# A minibinder against a DUF35 protein

A phenylalanine in a loop of the target meets both helices of this 64-residue minibinder. The target is a DUF35 domain-containing protein from Alphaproteobacteria, and its site spans strands and loops. Every structure and outcome here is computed, and none is measured at the bench.

Target: MTDQAITAVVGESLALDEAAPALLGTRCGDCGSLYYPRVVSCRNPECQDKRVVPARIAGRGRLYSFTIQRYRPPALFALEPWQPYALGLVDVEDGLRVMGIVDAPPDDLRIGMPLRLSTLVVNDDAGTAVVTHSFVPDDRADA

Starting binder: RRHPMTEIELDQIVALVRIRAARPGVTIAEVEEFARYLKGDFLRDHFDDPDEAMERILRRLRER

Structure prediction before any mutation:
Amino acid sequence: MTDQAITAVVGESLALDEAAPALLGTRCGDCGSLYYPRVVSCRNPECQDKRVVPARIAGRGRLYSFTIQRYRPPALFALEPWQPYALGLVDVEDGLRVMGIVDAPPDDLRIGMPLRLSTLVVNDDAGTAVVTHSFVPDDRADA
Amino acid sequence: RRHPMTEIELDQIVALVRIRAARPGVTIAEVEEFARYLKGDFLRDHFDDPDEAMERILRRLRER
């Protein structure tokens, strides 16, 4: 038995591969529309054949916008140890916009900066650990 | 760069809340506290109508 429960919630939406994490979403097999989190049918109103298949979402992107959250979140969504953090929207390379924590010093953040997918362990007040996706600066890109 | 909250963005926020709330005893008040927390900073910075965005999030969460 582990000291903390790490829930399988990330197993449906986040793959923790040996090489790198990946977000798990859905692509329409007809029109190519991409979704995260997963959907059961294509939501493109111009699409005739609403069939979808599993898809791994690109793990690199650029920061579209962000907010510095300066107040401690409610207990249900606690980030421990707490400090102000960035919550951002990231344009990943396959064209989808994904929300996530940007795990970098606030002063380093710039619109358009390259980011790569990473993970973050968060704890609530009851000590339950959740692994969630995050984004970090992608130093291998020339930005 | 405010924009209307998309269904995809709504889905992502709702999924985050449901994942963390998937345990006994989570109350509607706790869910509302999170929506107010998001409205104060994140929703105001990113969406055209942060009050409407918060209400869409709450409505989706109450439907489960």

That phenylalanine is target Phe77. Each trial mutates the parent sequence, meaning the best binder so far, and mutations carry forward only if they improve on it.

## The target's Phe77 loop and Thr67 strand

Binder Ala21, in helix 1, has no steady contact, while Asp45, in helix 2, hydrogen-bonds to target Thr67. What does Ala21Ile/Asp45Asn do?

Prediction: Binding is expected to stay about the same. Ile21 reaches target Phe77, and Asn45 keeps the hydrogen bond, which suggests that this bond needs no charge.

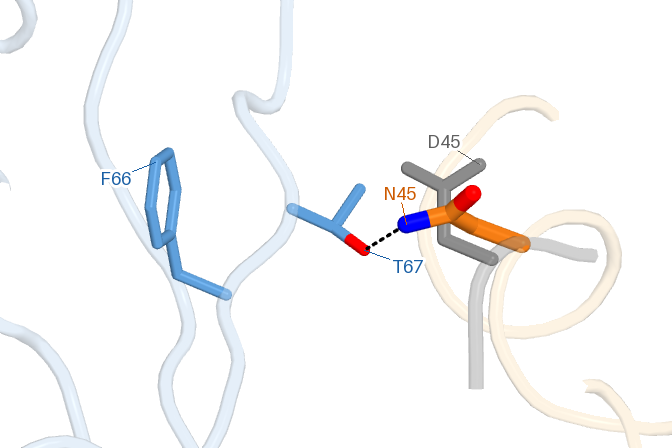
Asp45Asn beside target Phe66 and Thr67, with the old side chain gray, the new one orange and target residues blue. Dashes in these pictures mark polar contacts in a single prediction; a bond that most other predictions lack is treated as absent in the text.

Binder Phe34, in helix 2, rests against target Phe77. What follows from Phe34Thr?

Prediction: Little change is expected. Thr34 touches target Leu76 and Phe77, so an aromatic ring seems optional here.

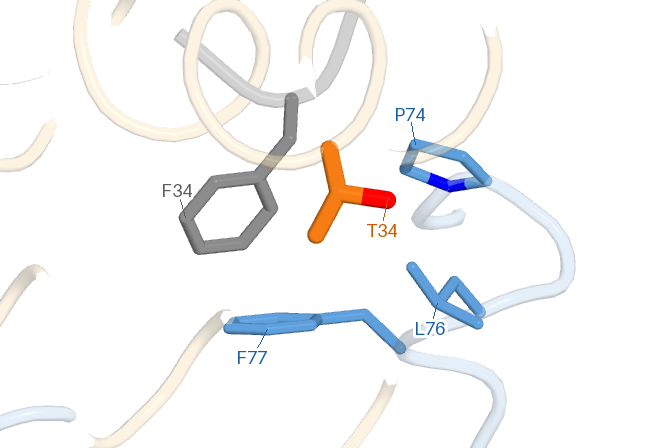
Phe34Thr with target Pro74, Leu76 and Phe77.

Binder Ile19, in helix 1, touches target Val9. Binder Phe42, in helix 2, lies across target Thr67, Leu87, Leu89 and Met99, its backbone hydrogen-bonded to Gln69. How does Ile19Val/Phe42Trp fare?

Prediction: The pair is expected neither to help nor to hurt. Val19 keeps its contact. Trp42 adds target Gly88 but loses the Gln69 bond, and binder Tyr37 loses its bond to target Tyr85, so gains and losses may cancel.

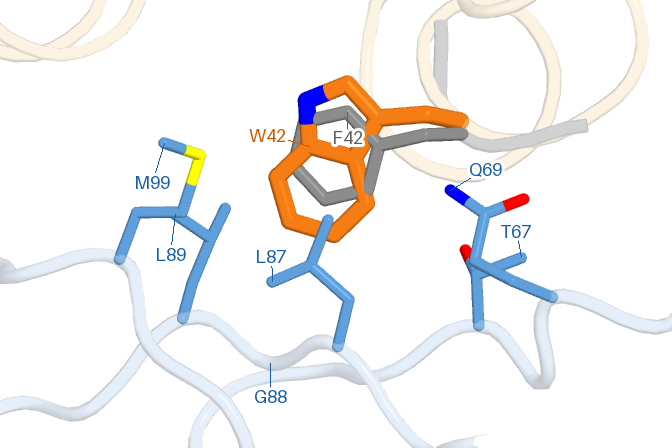
Phe42Trp among target Thr67, Gln69, Leu87, Leu89 and Met99.

Arg1, at the binder's tip, has no steady partner. What about Arg1Ala?

Prediction: Binding is predicted to hold level. Ala1 only grazes target Tyr64, probably too lightly to matter.

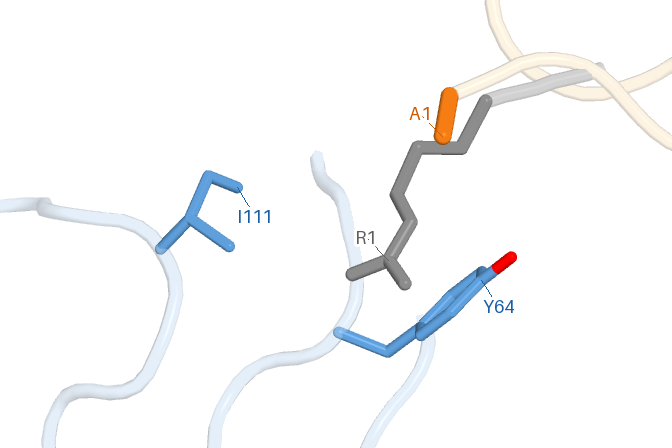
Arg1Ala with target Tyr64 and Ile111.

Binder Asp11, in helix 1, forms a salt bridge with target Arg43. Binder His46, in helix 2, hydrogen-bonds to target Ser65 and Thr67 and touches Phe66 and Leu89. Where does Asp11Glu/His46Met lead?

Prediction: No clear shift in binding is expected. Glu11 preserves the charge and the bridge. Met46 gives up the hydrogen bonds but lies against target Ser65 and Phe66. This trial cannot separate the two effects.

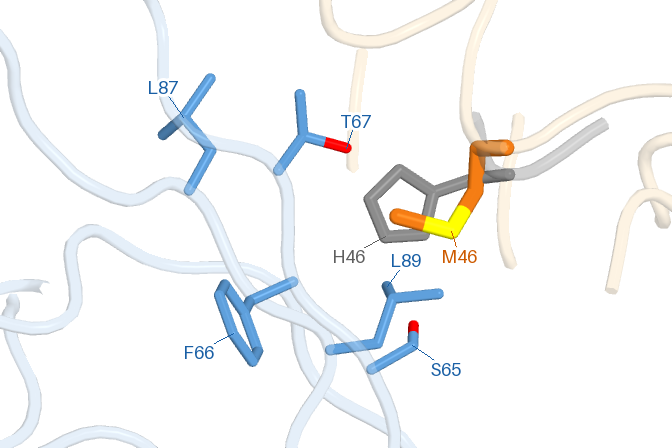
His46Met beside target Ser65, Phe66, Thr67 and Leu89.

Binder Arg20, in helix 1, leans on target Phe77. What happens with Arg20Lys?

Prediction: The swap is expected to be neutral. Lys20 leans on the same ring, plausibly because both side chains offer a long hydrocarbon stem.

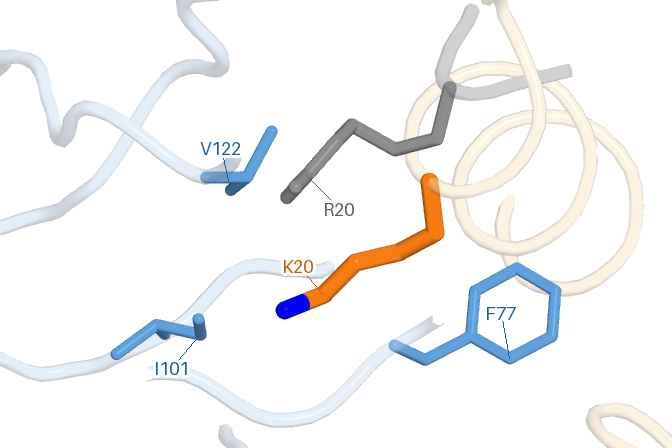
Arg20Lys near target Phe77, Ile101 and Val122, with the old binder overlaid on the new pose.

## The margins of the interface

Binder Ile8, early in helix 1, makes no lasting contact. What does Ile8Phe bring?

Prediction: Predicted binding hardly moves. Phe8 meets target Arg97, but that contact apparently adds little.

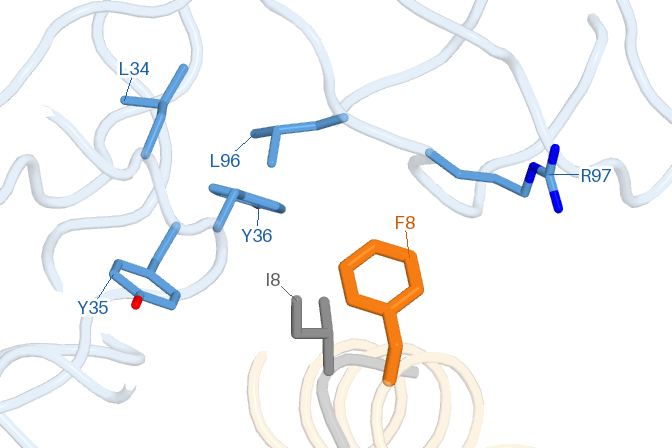
Ile8Phe with target Leu34, Tyr35, Tyr36 and Arg97.

Return to binder Phe34, against target Phe77. How does Phe34Met compare?

Prediction: It is expected to match the parent sequence. Met34 keeps the contact. With phenylalanine, threonine and methionine all comparable, this position seems undemanding about shape.

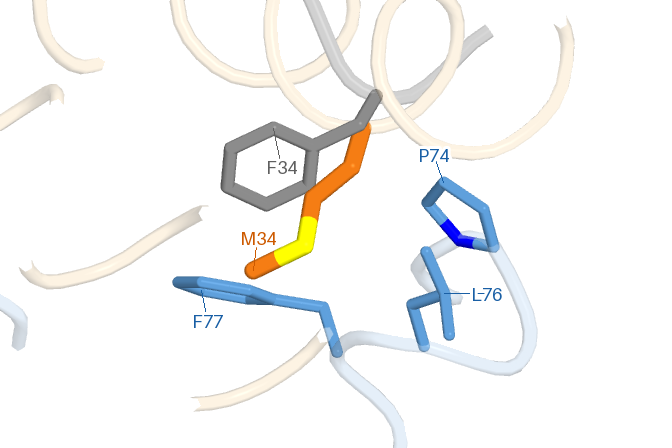
Phe34Met with target Pro74, Leu76 and Phe77.

Binder Val31, in helix 2, has no steady target partner. Does Val31Leu change anything?

Prediction: Binding is predicted to remain much as before. Leu31 finds no partner either, which probably explains the result.

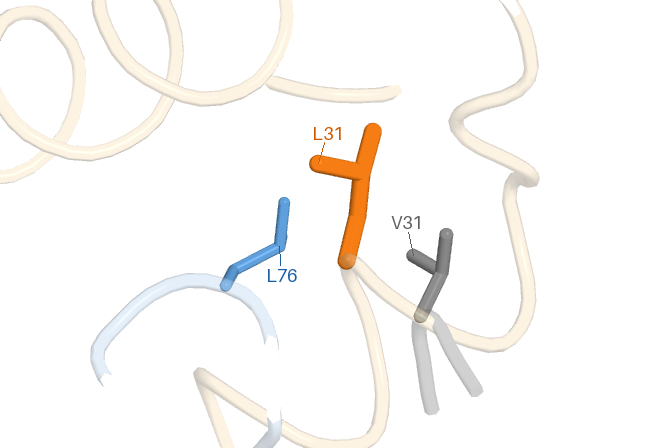
Val31Leu with target Leu76.

Binder Val17, in helix 1, just brushes target Phe77. What comes of Val17Ile?

Prediction: No appreciable effect is expected. Although larger, Ile17 makes no steady contact, and the original touch likely contributes little.

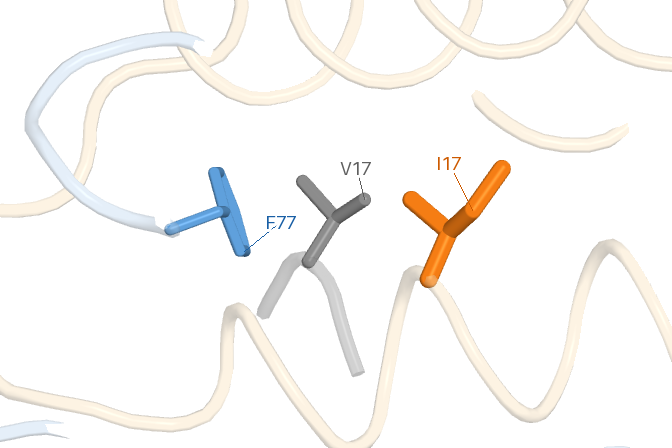
Val17Ile with target Phe77.

Binder Arg1 still lacks a partner. What would you expect of Arg1Lys?

Prediction: Binding is predicted to be essentially unchanged. Lys1 is also unengaged. Alongside the alanine trial, this suggests that charge at the tip matters little.

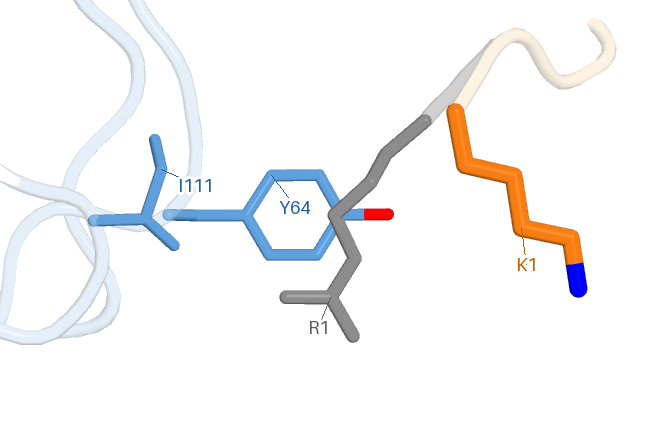
Arg1Lys with target Tyr64 and Ile111.

In the binder's helix 1, Ile8 has no steady contact and Ala15 touches target Pro37. What does Ile8Gln/Ala15Gln do?

Prediction: The pair is predicted to strengthen binding, and it enters the parent sequence. Gln8 hydrogen-bonds to the backbone of target Leu34 and Tyr36 and rests on Tyr35, while Gln15 stays against target Pro37. Elsewhere, binder Arg20 gains a bond to the backbone of target Ala78, while binder Tyr37 and Phe42 lose bonds to target Tyr85 and Gln69, respectively.

An amide can pair with exposed backbone, as isoleucine and phenylalanine side chains cannot. That is a plausible reason, though neither mutation can take the credit alone.

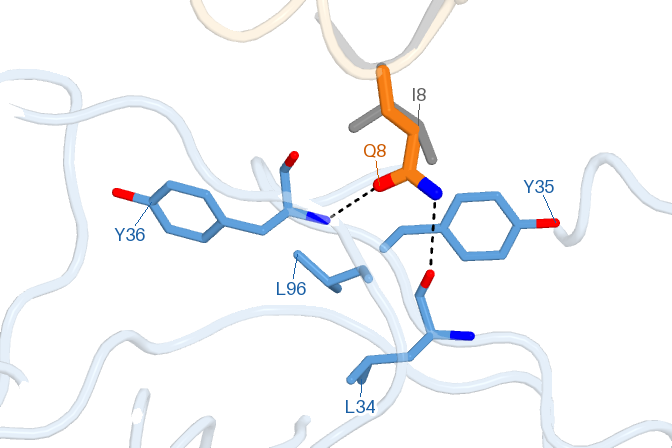
Ile8Gln with target Leu34, Tyr35, Tyr36 and Leu96.

Binder Arg23, in the loop between the helices, forms salt bridges with target Asp124 and Asp125. How does Arg23Gln fare?

Prediction: Binding is expected to stay level. Gln23 has no steady contact, while binder Arg20 gains target Val122. The bridges may be worth little because water competes for their charges.

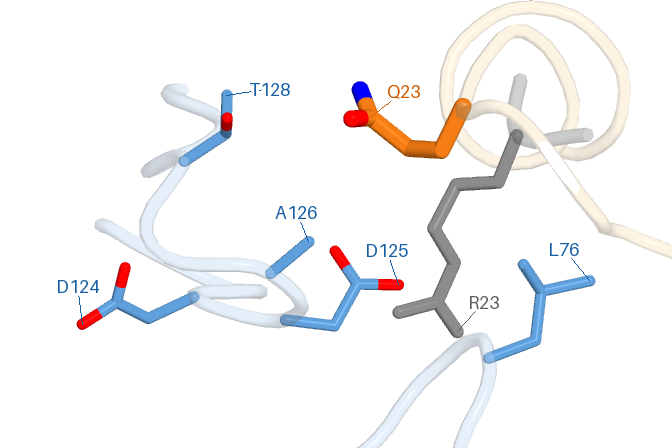
Arg23Gln near target Leu76, Asp124 and Asp125.

## Helix 2 along the target's strands

Binder Leu38, in helix 2, lightly touches target Gln69. What follows from Leu38Gln?

Prediction: The mutation is expected to help, and it is carried forward. Gln38 only skims target Gln69 and Tyr85, so its own contacts do not explain the gain. Binder Glu9 trades a salt bridge with target Arg97 for contact with Met99. Binder Arg20 exchanges its bond to target Ala78 for contact with Val122, and binder Val26 reaches target Phe77. Perhaps the binder settles differently.

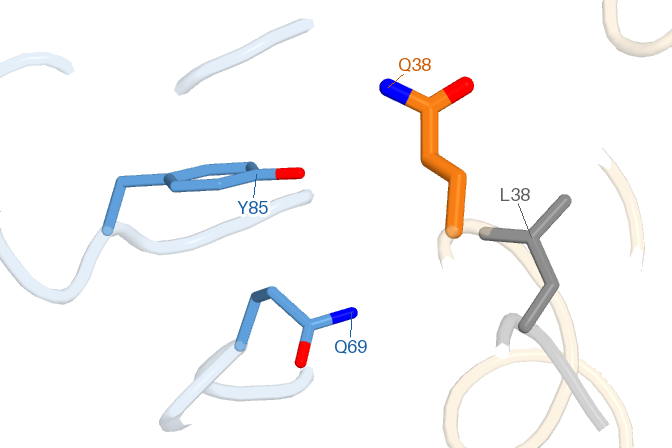
Leu38Gln with target Gln69 and Tyr85.

Binder Tyr37, in helix 2, lies along target Gln69 and the loop from Tyr71 to Pro74, with hydrogen bonds to Gln69 and Tyr71. What happens with Tyr37Ser?

Prediction: Binding is predicted to change little, so Tyr37 stays. Ser37 scarcely reaches target Gln69 and Pro74. New contacts may compensate: binder Arg23 and Glu30 meet target Phe77, and the backbone of binder Ala22 bonds to target Asn123.

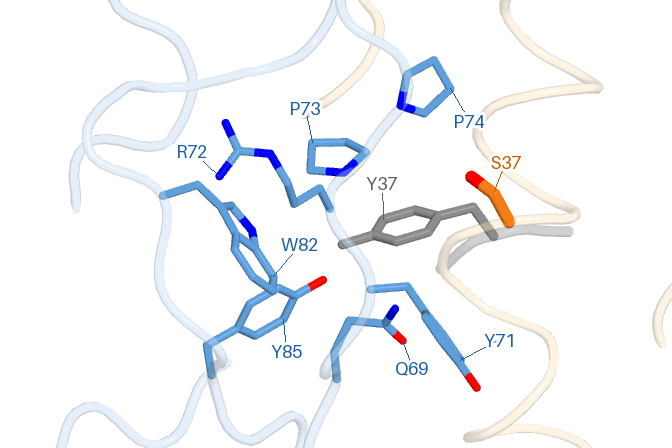
Tyr37Ser with target Gln69, Tyr71, Arg72, Pro73 and Pro74.

Binder Asp41, a turn further along, grazes target Thr67. What about Asp41Gln?

Prediction: It is expected to make no real difference. Gln41 sits more fully against target Thr67, but binder Glu9 loses target Met99, possibly an even trade.

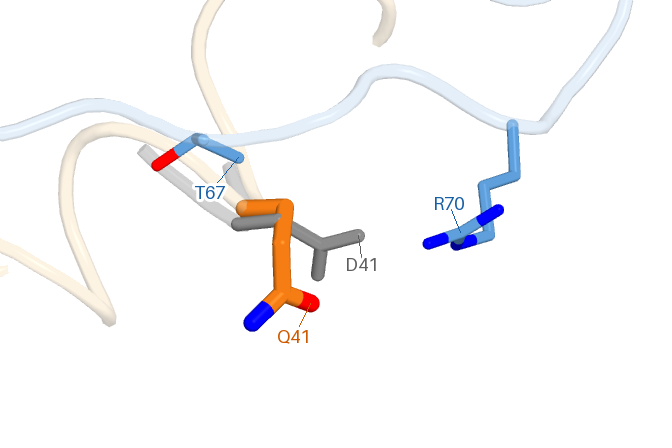
Asp41Gln with target Thr67 and Arg70.

Binder Lys39, in helix 2, rests on target Leu87. Where does Lys39Phe lead?

Prediction: This mutation is predicted to boost binding, and it joins the parent sequence. Phe39 touches the same leucine, and binder Phe47 now meets target Met99. A nonpolar ring probably suits this greasy patch better than a charged side chain.

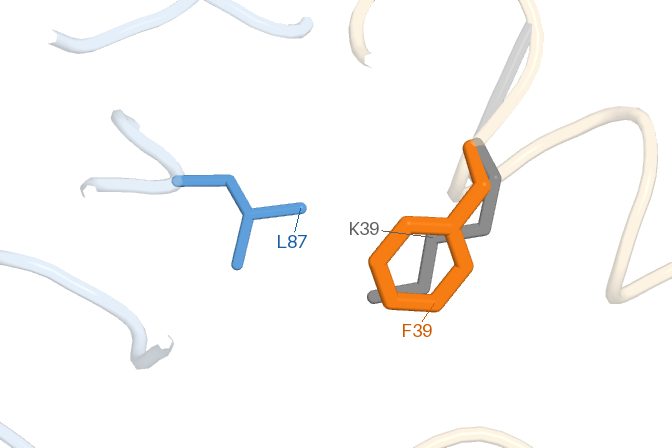
Lys39Phe with target Leu87.

## The whole interface

The best design carries Ile8Gln/Ala15Gln/Leu38Gln/Lys39Phe and is predicted to bind far better than the start, with a confidently modelled interface. In it, binder Gln15 hydrogen-bonds to target Tyr36, and binder Gln38 to target Tyr85.

Final binder: RRHPMTEQELDQIVQLVRIRAARPGVTIAEVEEFARYQFGDFLRDHFDDPDEAMERILRRLRER

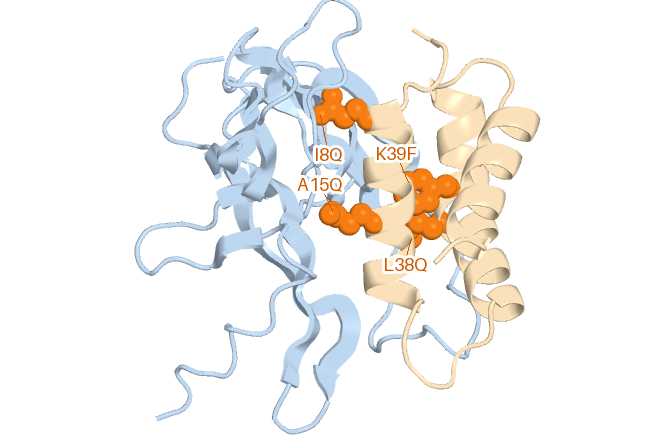
The final complex, with the target pale blue, the binder pale orange and side chains that differ from the start as orange spheres.

What does this target want? Along binder helix 1, the predictions favor glutamines at positions 8 and 15, taken together, facing target Tyr35 to Pro37. Either acid at binder position 11 pairs with target Arg43. Binder Gln12 bonds to the target's backbone, and binder Ile13 and Leu16 cover target Met99, though no trial tests those positions.

Along helix 2, the predictions favor a polar amide at 38, near target Tyr85, and a nonpolar ring at 39, on target Leu87. An aromatic residue at 42 spans target Leu87, Leu89 and Met99. Binder positions 20 and 34, beside target Phe77, accept varied side chains, as does 37.

No trial is predicted to weaken binding, so no side chain is ruled out. The predictions do argue against spending effort on unengaged binder positions such as 1 and 31, or assuming that an added hydrophobic contact, as at 8 or 21, will help by itself.